A small helical binder for AmmeMemoRadiSam system protein A

The target is bacterial AmmeMemoRadiSam system protein A, or possibly one domain of it: MDAIGSQALWLARQSVEYYVRSQALLPPPTDPPPLLRDPGAAFVTLRLGKALRGCIGTLGPTKPTLAHEIMANAVAAASSDPRFPPVAPSELVVLLYEVDILGALEPIPDEGHLDPDQYGVVVEAGGRRGVLLPAIEGVTTPSQQVAIAKSKALIRPSQAVTLYRFTVTRFREEGE

The starting binder has 64 residues: MTEEEADKIMQEGLDYFKKNVEKSIKKNGYVEFSLLDFLIDWSPKSLKKFLKWLDKKGLKDKFK

Co-folded model of the target and the binder:
């Protein structure tokens, strides 16, 4: 794991652990590493083994730095994901962390510009937006990827959409 | 972690999410489409179960 990945994962873990133990937000670092100083977009994923425990992210920067983005999304993944109750202190020792740093959204003309292993997709129609990250198990074709993203946004299969793709740089802690 | 243990955790998450959808409807009369953003990394199996549940309950019209 390179230094950027180690720092991103450490920051996510510290943010969650501090929040869960103290119910306060960890102060942002005063001198973050260079790549974490610029605005950016990230997803933070919490897992128990292979099982999803929480995931919050942003598709574009909403904070002054990527460090702030990661910290905010980590706390939200632990406390505000409506699929799960807030993370309990007893879970902290078994949680695994993943940080996906997103590249810019790139408009594409059609599905032929997708590769589910390399790109995530955004579909957009009528103010609705569906998103799917790359490398999702069981999603192996661009057509599947688009269909699933449409389904997530309640966009009819036949409805035309604007398509975007994006890359992620994924850092994850090793599990058992 | 076995596949059975992972499936149980995913089912618990699905059930919890359904409760939050129902709470939003009870509190506000609708559910924001932004709530669907939390499906971004669900498996296709879990998503299919959720969408079937929405359809069976007639709740798709509650999203705004």
């Amino acid at each position: 794991m390179d230094a950027i990945g180690s720092q991103a994962l450490w920051l996510a873990r510290q943010s969650v652990e501090y929040y869960v133990r103290s119910q306060a937000l960890l102060p942002p670092p005063t001198d973050p590493p260079p790549l974490l100083r610029d605005p950016g977009a990230a997803f933070v994923t919490l897992r128990l083994g292979k099982a999803l425990r929480g995931c919050i992210g942003t598709l574009g920067p909403t904070k002054p730095t990527l460090a702030h983005e990661i910290m905010a999304n980590a706390v939200a993944a632990a406390s505000s994901d409506p699929r799960f109750p807030p993370v309990a202190p007893s879970e902290l020792v078994v949680l695994l962390y993943e940080v996906d740093i997103l590249g810019a959204l790139e408009p594409i003309p059609d599905e032929g510009h997708l590769d589910p292993d390399q790109y995530g997709v955004v579909v957009e129609a009528g103010g609705r937006r569906g998103v799917l990250l790359p490398a999702i198990e069981g999603v192996t074709t661009p057509s599947q990827q688009v269909a699933i993203a449409k389904s997530k946004a309640l966009i009819r299969p036949s409805q035309a959409v604007t398509l975007y793709r994006f890359t992620v740089t994924r850092f994850r802690e090793e599990g058992e | 972690m076995t596949e059975e243990e992972a499936d149980k955790i995913m089912q618990e998450g699905l059930d919890y999410f359904k409760k939050n959808v129902e709470k939003s409807i009870k509190k506000n009369g609708y559910v924001e489409f932004s709530l669907l953003d939390f499906l971004i990394d669900w498996s296709p199996k879990s998503l299919k179960k959720f969408l079937k549940w929405l359809d069976k309950k007639g709740l798709k019209d509650k999203f705004k």

The target site includes strands bearing Phe43, Thr45, Cys55, Glu98 and Asp100, a loop from Asp81 to Pro85, and a helical stretch around Lys152. All structures and outcomes here are computed, with changes in binding judged by a prediction's score rather than by experiment. Each step mutates the parent sequence, meaning the best binder so far, and is compared with it. The starting binder cannot be placed on the target with confidence.

Step 1, G13R+F33W+L47Q, is inferior by the score. It changes one residue in each of the binder's three helices, but neither version docks reliably, so contacts cannot explain the decline. The parent sequence stays.

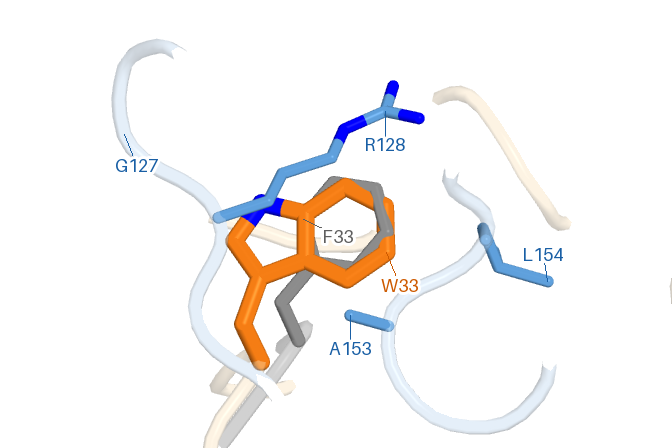
F33W near target Arg128 and Leu154, with the old side chain gray, the new one orange and target residues blue. Dashes in these pictures mark polar contacts in a single prediction; the text follows the consensus of the predictions, so the two can differ.

Step 2, L36Q+L39Y+W42L, scores about the same. The mutations lie in the binder's second helix and the loop after it. The placement remains uncertain, and they are dropped.

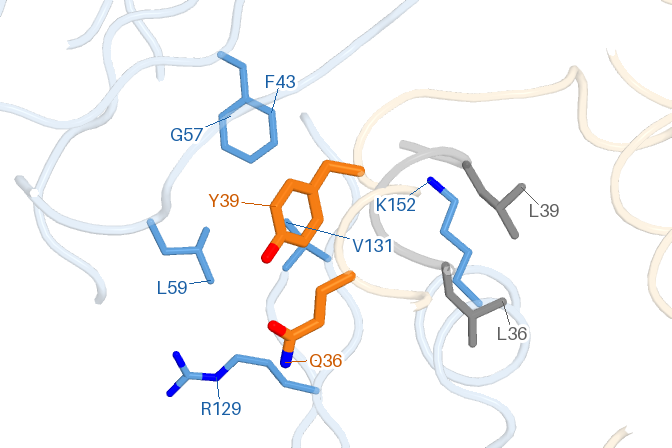
L39Y and L36Q near target Phe43, Val131 and Lys152, with the old binder laid onto the new pose.

Step 3, F33R+I40V, also leaves the score about level. Adding a charge to the second helix and shortening a loop side chain yields no dependable pose, and neither mutation is kept.

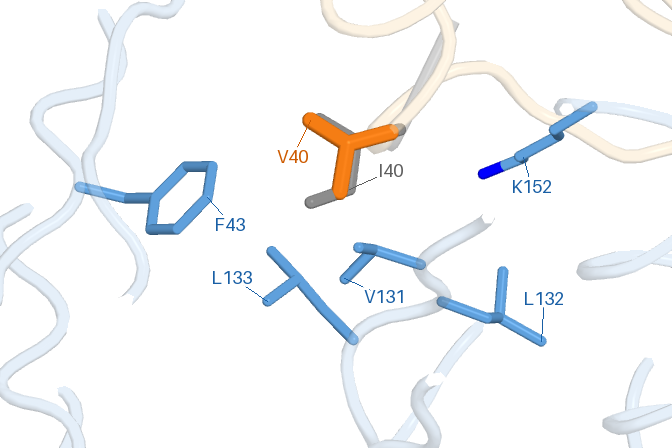
I40V with target Phe43, Val131 and Leu133.

Step 4, S46T, makes no real difference. The extra methyl group in the third helix leaves the docking unresolved, and Ser46 stays.

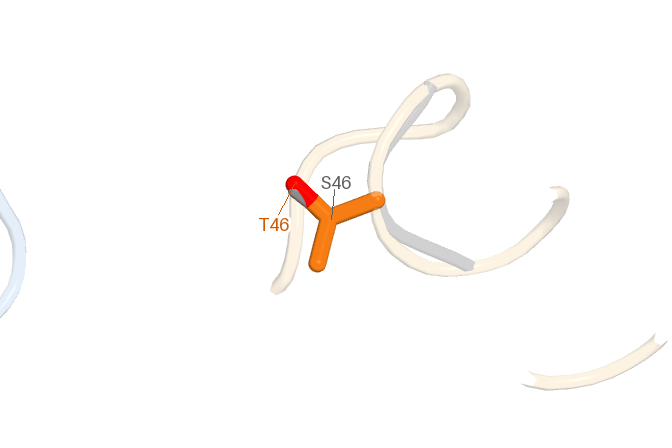
S46T, with no target residue close enough to be drawn.

Step 5, M10D+G13S, is superior by the score, and a credible pose appears. In the binder's first helix, Ser13 hydrogen-bonds to the backbone of target Arg83 and rests against Phe84, while Asp10 only grazes target Ala51 and Leu52. Serine supplies a hydroxyl that glycine lacks and is more at home in a helix, though its contribution cannot be separated from that of Asp10. Both mutations enter the parent sequence.

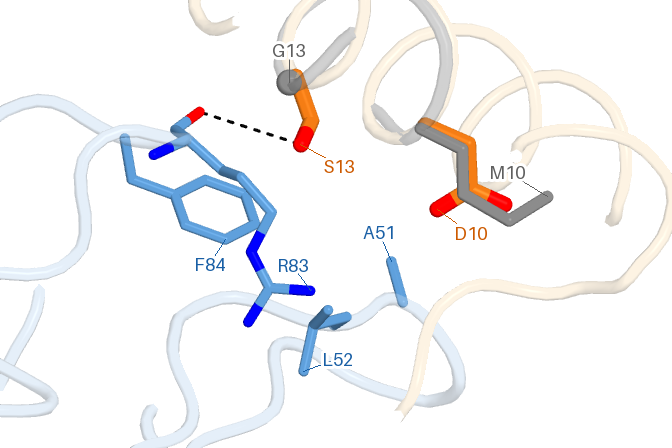
G13S and M10D with target Ala51, Leu52, Arg83 and Phe84.

Step 6, Y16W, scores on a par with the parent sequence. In the first helix, Tyr16 lies along target Pro82 through Pro85. Tryptophan gives up Pro82 but adds a hydrogen bond to the backbone of Phe84. Either ring seems to suit this loop, and tyrosine is retained.

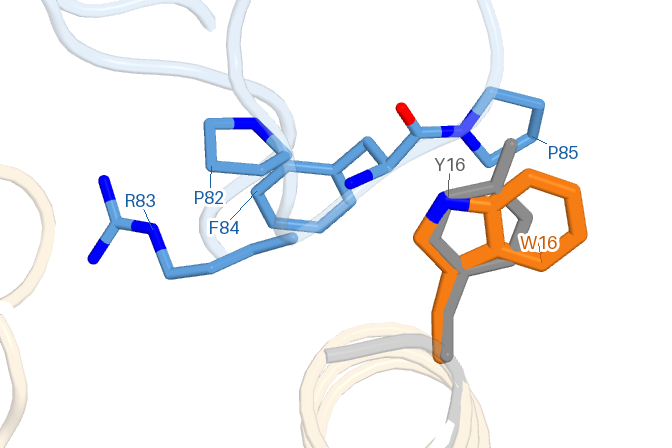
Y16W beside target Pro82, Arg83, Phe84 and Pro85.

Step 7, D41K, is far superior by the score. Asp41, in the loop between the binder's second and third helices, forms a salt bridge with target Arg83 and touches Leu52 and Cys55. Lysine keeps the latter two contacts, adds target Leu133, hydrogen-bonds to Thr45 and forms salt bridges with both Glu98 and Asp100. Its long chain probably suits the nonpolar approach while delivering a positive charge to the acidic pair, which appears to outweigh the nearby like charges of target Arg47 and Arg170.

The neighboring binder residues shift too. Ile40 leaves target Val131 for Cys55 and moves its backbone hydrogen bond from Lys152 to Arg83, while Leu39 loses its own bond to Lys152. D41K is carried forward.

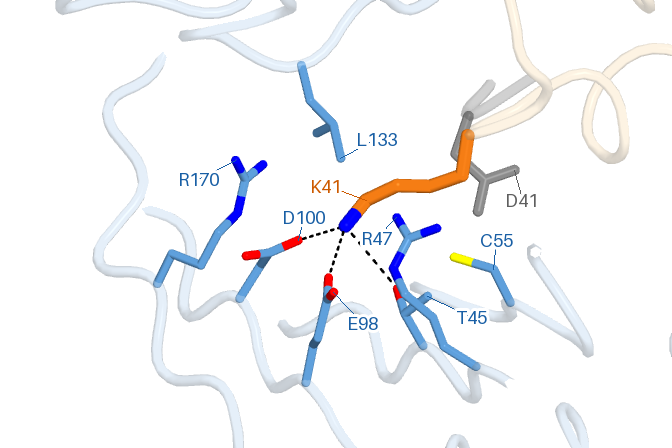
D41K among target Thr45, Arg47, Glu98, Asp100 and Arg170.

Step 8, D10Y+F17Y, is far inferior by the score. Both positions are in the first helix. Tyr10 skims the target much as aspartate does, and Tyr17 meets target Pro82 and Arg83 just as phenylalanine does. Elsewhere a few contacts are exchanged, with binder Ile9 losing target Leu48 and binder Ile40 losing Cys55. These changes do not clearly explain so large a fall, and the pair is discarded.

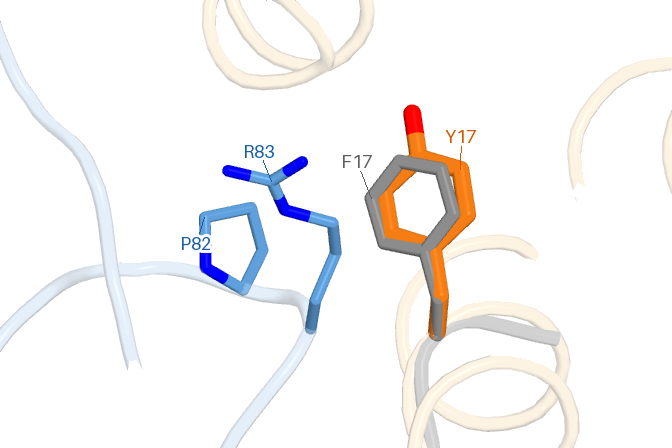
F17Y beside target Pro82 and Arg83.

With step 9, F33L+P44I+S46T, the variant is superior by the score. Leu33 leans on target Arg128 as phenylalanine does, and Thr46, like serine, makes no lasting contact. At the start of the third helix, Pro44 has no steady partner, whereas Ile44 reaches target Val139 and Ile148. The backbone of binder Phe63 also gains a hydrogen bond to target Arg128. The new hydrophobic contact is a plausible source of the gain, but P44I is not tested alone. All three mutations join the parent sequence.

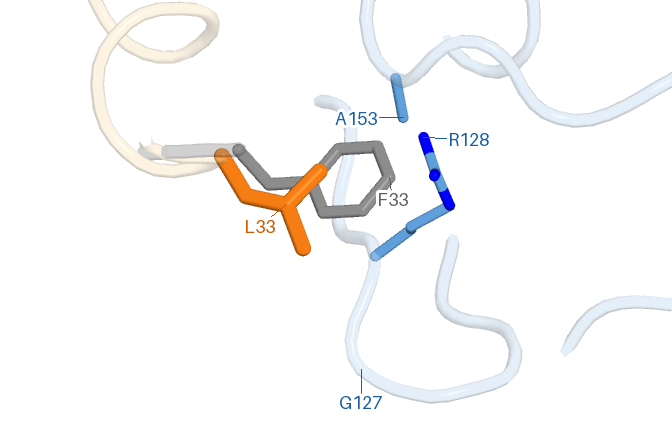
F33L near target Gly127, Arg128 and Ala153.

Step 10, L36G, proves far inferior by the score. From the second helix, Leu36 nestles against target Ala153 and Leu154, while glycine merely brushes Arg129 and Lys152. The helix's other contacts rearrange, with binder Leu33 moving from target Arg128 to Pro82 and binder Leu35 from Pro82 to Leu154. Glycine probably both removes a hydrophobic support and loosens the helix, so Leu36 stays.

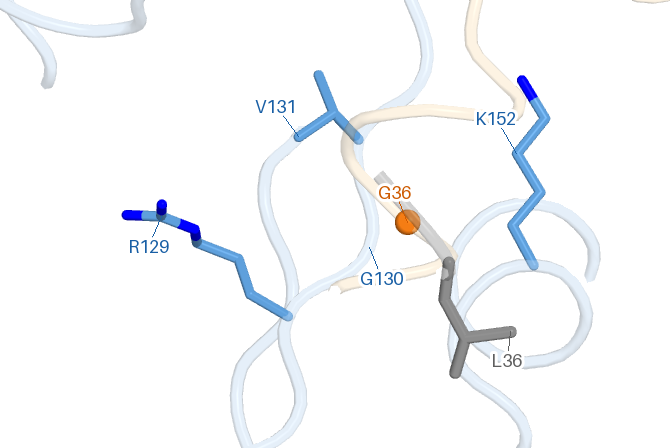
L36G near target Arg129, Val131 and Lys152, with the old binder laid onto the new pose.

For step 11, L39V+F63V, the result is far inferior by the score. Binder Leu39 lies against target Lys152, which the shorter valine hardly reaches. In the binder's tail, Val63 keeps phenylalanine's contact with target Leu154 but loses the backbone hydrogen bond to Arg128. Binder Leu36 also loses target Ala153. Smaller side chains may leave this flank underfilled, although either mutation could be responsible. Neither is adopted.

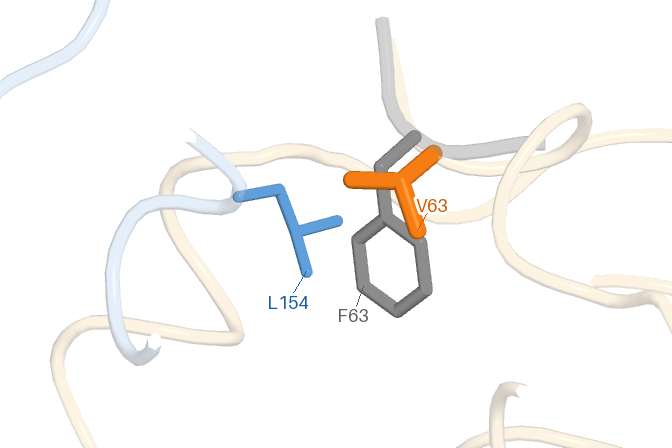
F63V beside target Leu154.

Step 12, Y16I+N20T, leaves the score essentially unchanged. Ile16 touches only target Arg83, where tyrosine spans four loop residues, and Thr20 preserves asparagine's hydrogen bond to the backbone of target Pro82. The broad aromatic contact at binder position 16 therefore looks dispensable, at least in this pairing. The parent sequence stands.

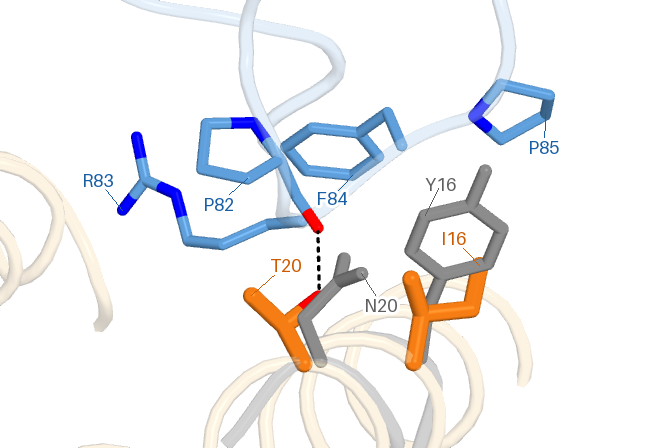
Y16I and N20T along target Pro82 to Pro85.

Step 13, L33Y+F38Y, comes out about even. In the second helix, Tyr33 adds a hydrogen bond to target Arg128 and a contact with Leu154. Tyr38 keeps phenylalanine's contacts with target Ile56 and Pro82 and its backbone bond to Arg83, but loses Asp81. Binder Leu39 also parts from target Lys152, and Phe63 loses its bond to Arg128. Gains and losses may cancel, and the mutations are not kept.

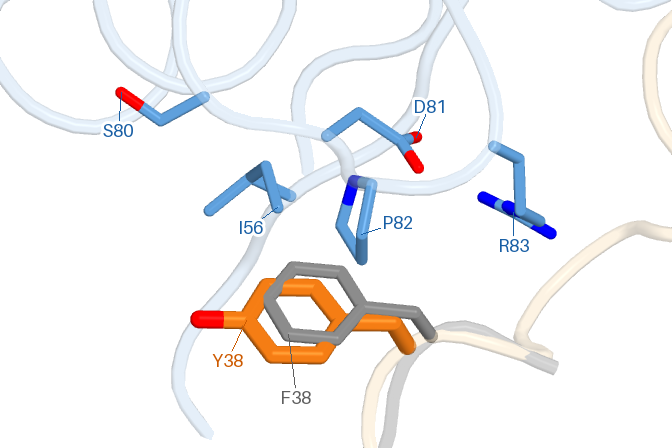
F38Y with target Ile56, Asp81, Pro82 and Arg83.

Step 14, K41W, is far inferior by the score. Tryptophan still touches target Leu52, Cys55 and Leu133, but it lacks lysine's salt bridges to Glu98 and Asp100 and its hydrogen bond to Thr45. Binder Ile40 also loses its backbone bond to target Arg83. Since both aspartate and tryptophan trail lysine here, the position seems to need a positive charge as well as nonpolar contact. Lys41 remains.

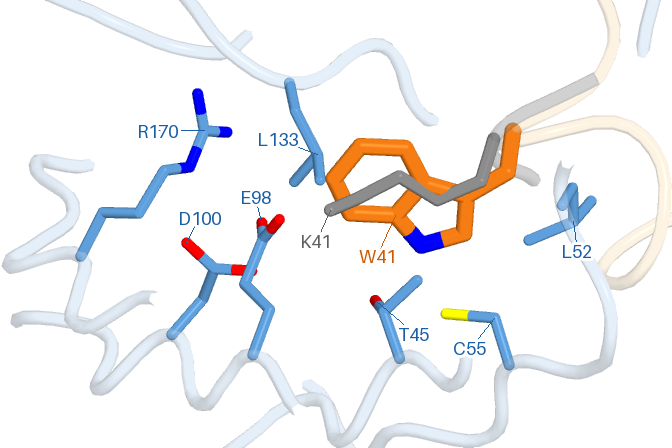
K41W with target Thr45, Cys55, Glu98, Asp100 and Leu133.

Step 15, F17E, is far inferior by the score as well. Binder Phe17 sits against target Pro82 and Arg83, and with glutamate in its place the complex can no longer be modelled confidently. A carboxylate is probably a poor substitute for a nonpolar surface here, even beside an arginine, and the mutation is dropped.

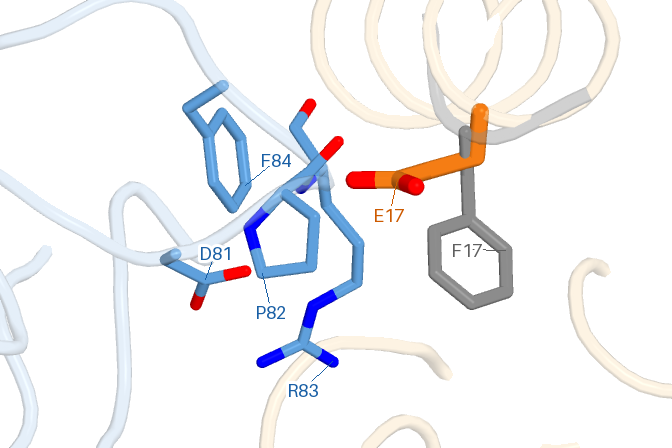
F17E near target Asp81 to Phe84, with the variant laid onto the earlier design's pose.

Step 16, F17H+L33F, gives a variant far inferior by the score. Neither new side chain holds a steady contact, so the packing on target Pro82, Arg83 and Arg128 at these positions is gone. Binder Lys41 also loses its bond to target Thr45. Earlier parent sequences carry Phe33, which makes the polar histidine the likelier cause, though it is not isolated. Both are set aside.

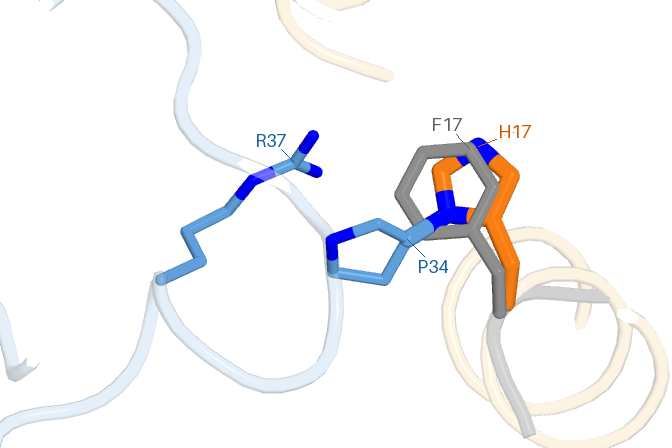
F17H near target Pro34 and Arg37, with the old binder laid onto the new pose.

Step 17, F17L, roughly matches the parent sequence. Leucine covers target Pro82 and Arg83 as phenylalanine does, with small exchanges of contacts elsewhere. This suggests that binder position 17 needs a nonpolar side chain but not necessarily a ring. Phe17 is retained.

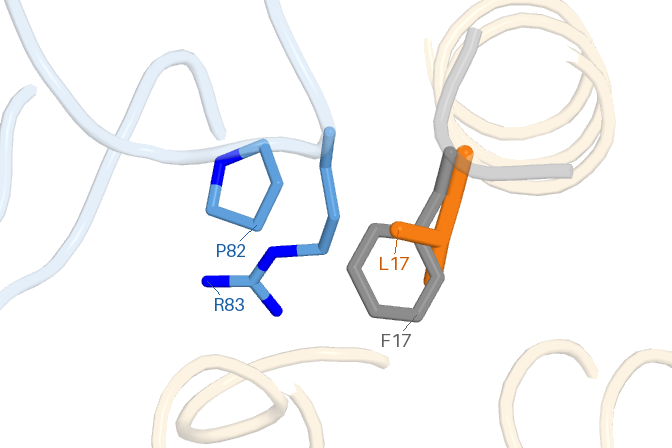
F17L beside target Pro82 and Arg83.

Step 18, I40A, has little effect on the score. In the binder's loop, alanine gives up isoleucine's contacts with target Cys55 and Leu133 but keeps Phe43 and the backbone hydrogen bond to Arg83. Binder Leu39 gains a backbone bond to that arginine too. Backbone placement may matter more here than side-chain bulk, and Ile40 stays.

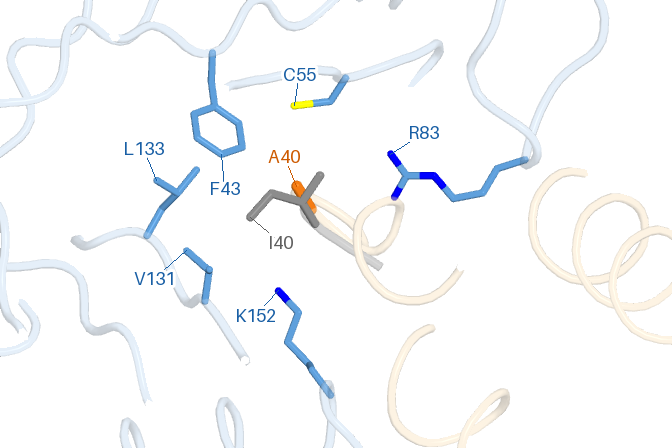
I40A with target Phe43, Cys55, Arg83 and Leu133.

The best design overall comes from step 9 and carries M10D+G13S+F33L+D41K+P44I+S46T. It is far superior to the start by the score, and its predicted interface is confident: MTEEEADKIDQESLDYFKKNVEKSIKKNGYVELSLLDFLIKWSIKTLKKFLKWLDKKGLKDKFK

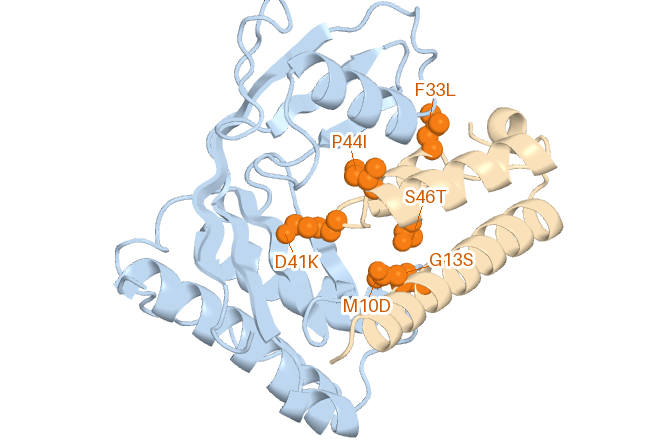
The final complex, with the target pale blue, the binder pale orange and side chains that differ from the start as orange spheres.

Above all, the predictions favor lysine at binder position 41, reaching target Glu98, Asp100 and Thr45. Along the target's Pro82 to Pro85 loop, they favor phenylalanine or leucine at binder position 17, with hydrogen bonds to target Arg83 from the binder's backbone at 38 and 40. Leu36 against target Ala153 and Leu154 is another likely support. Ser13 against that loop, Ile44 against target Val139 and Ile148, and Leu39 and Phe63 on the Lys152 to Leu154 flank also belong to the favored arrangement, though their evidence comes from combined mutations.

Binder positions 16, 20, 33, 38 and 40 tolerate some substitution. For predicted binding, avoid aspartate or tryptophan at 41, glycine at 36, glutamate at 17 and valine at 39 and 63 together, and treat histidine or tyrosine at 17 with caution.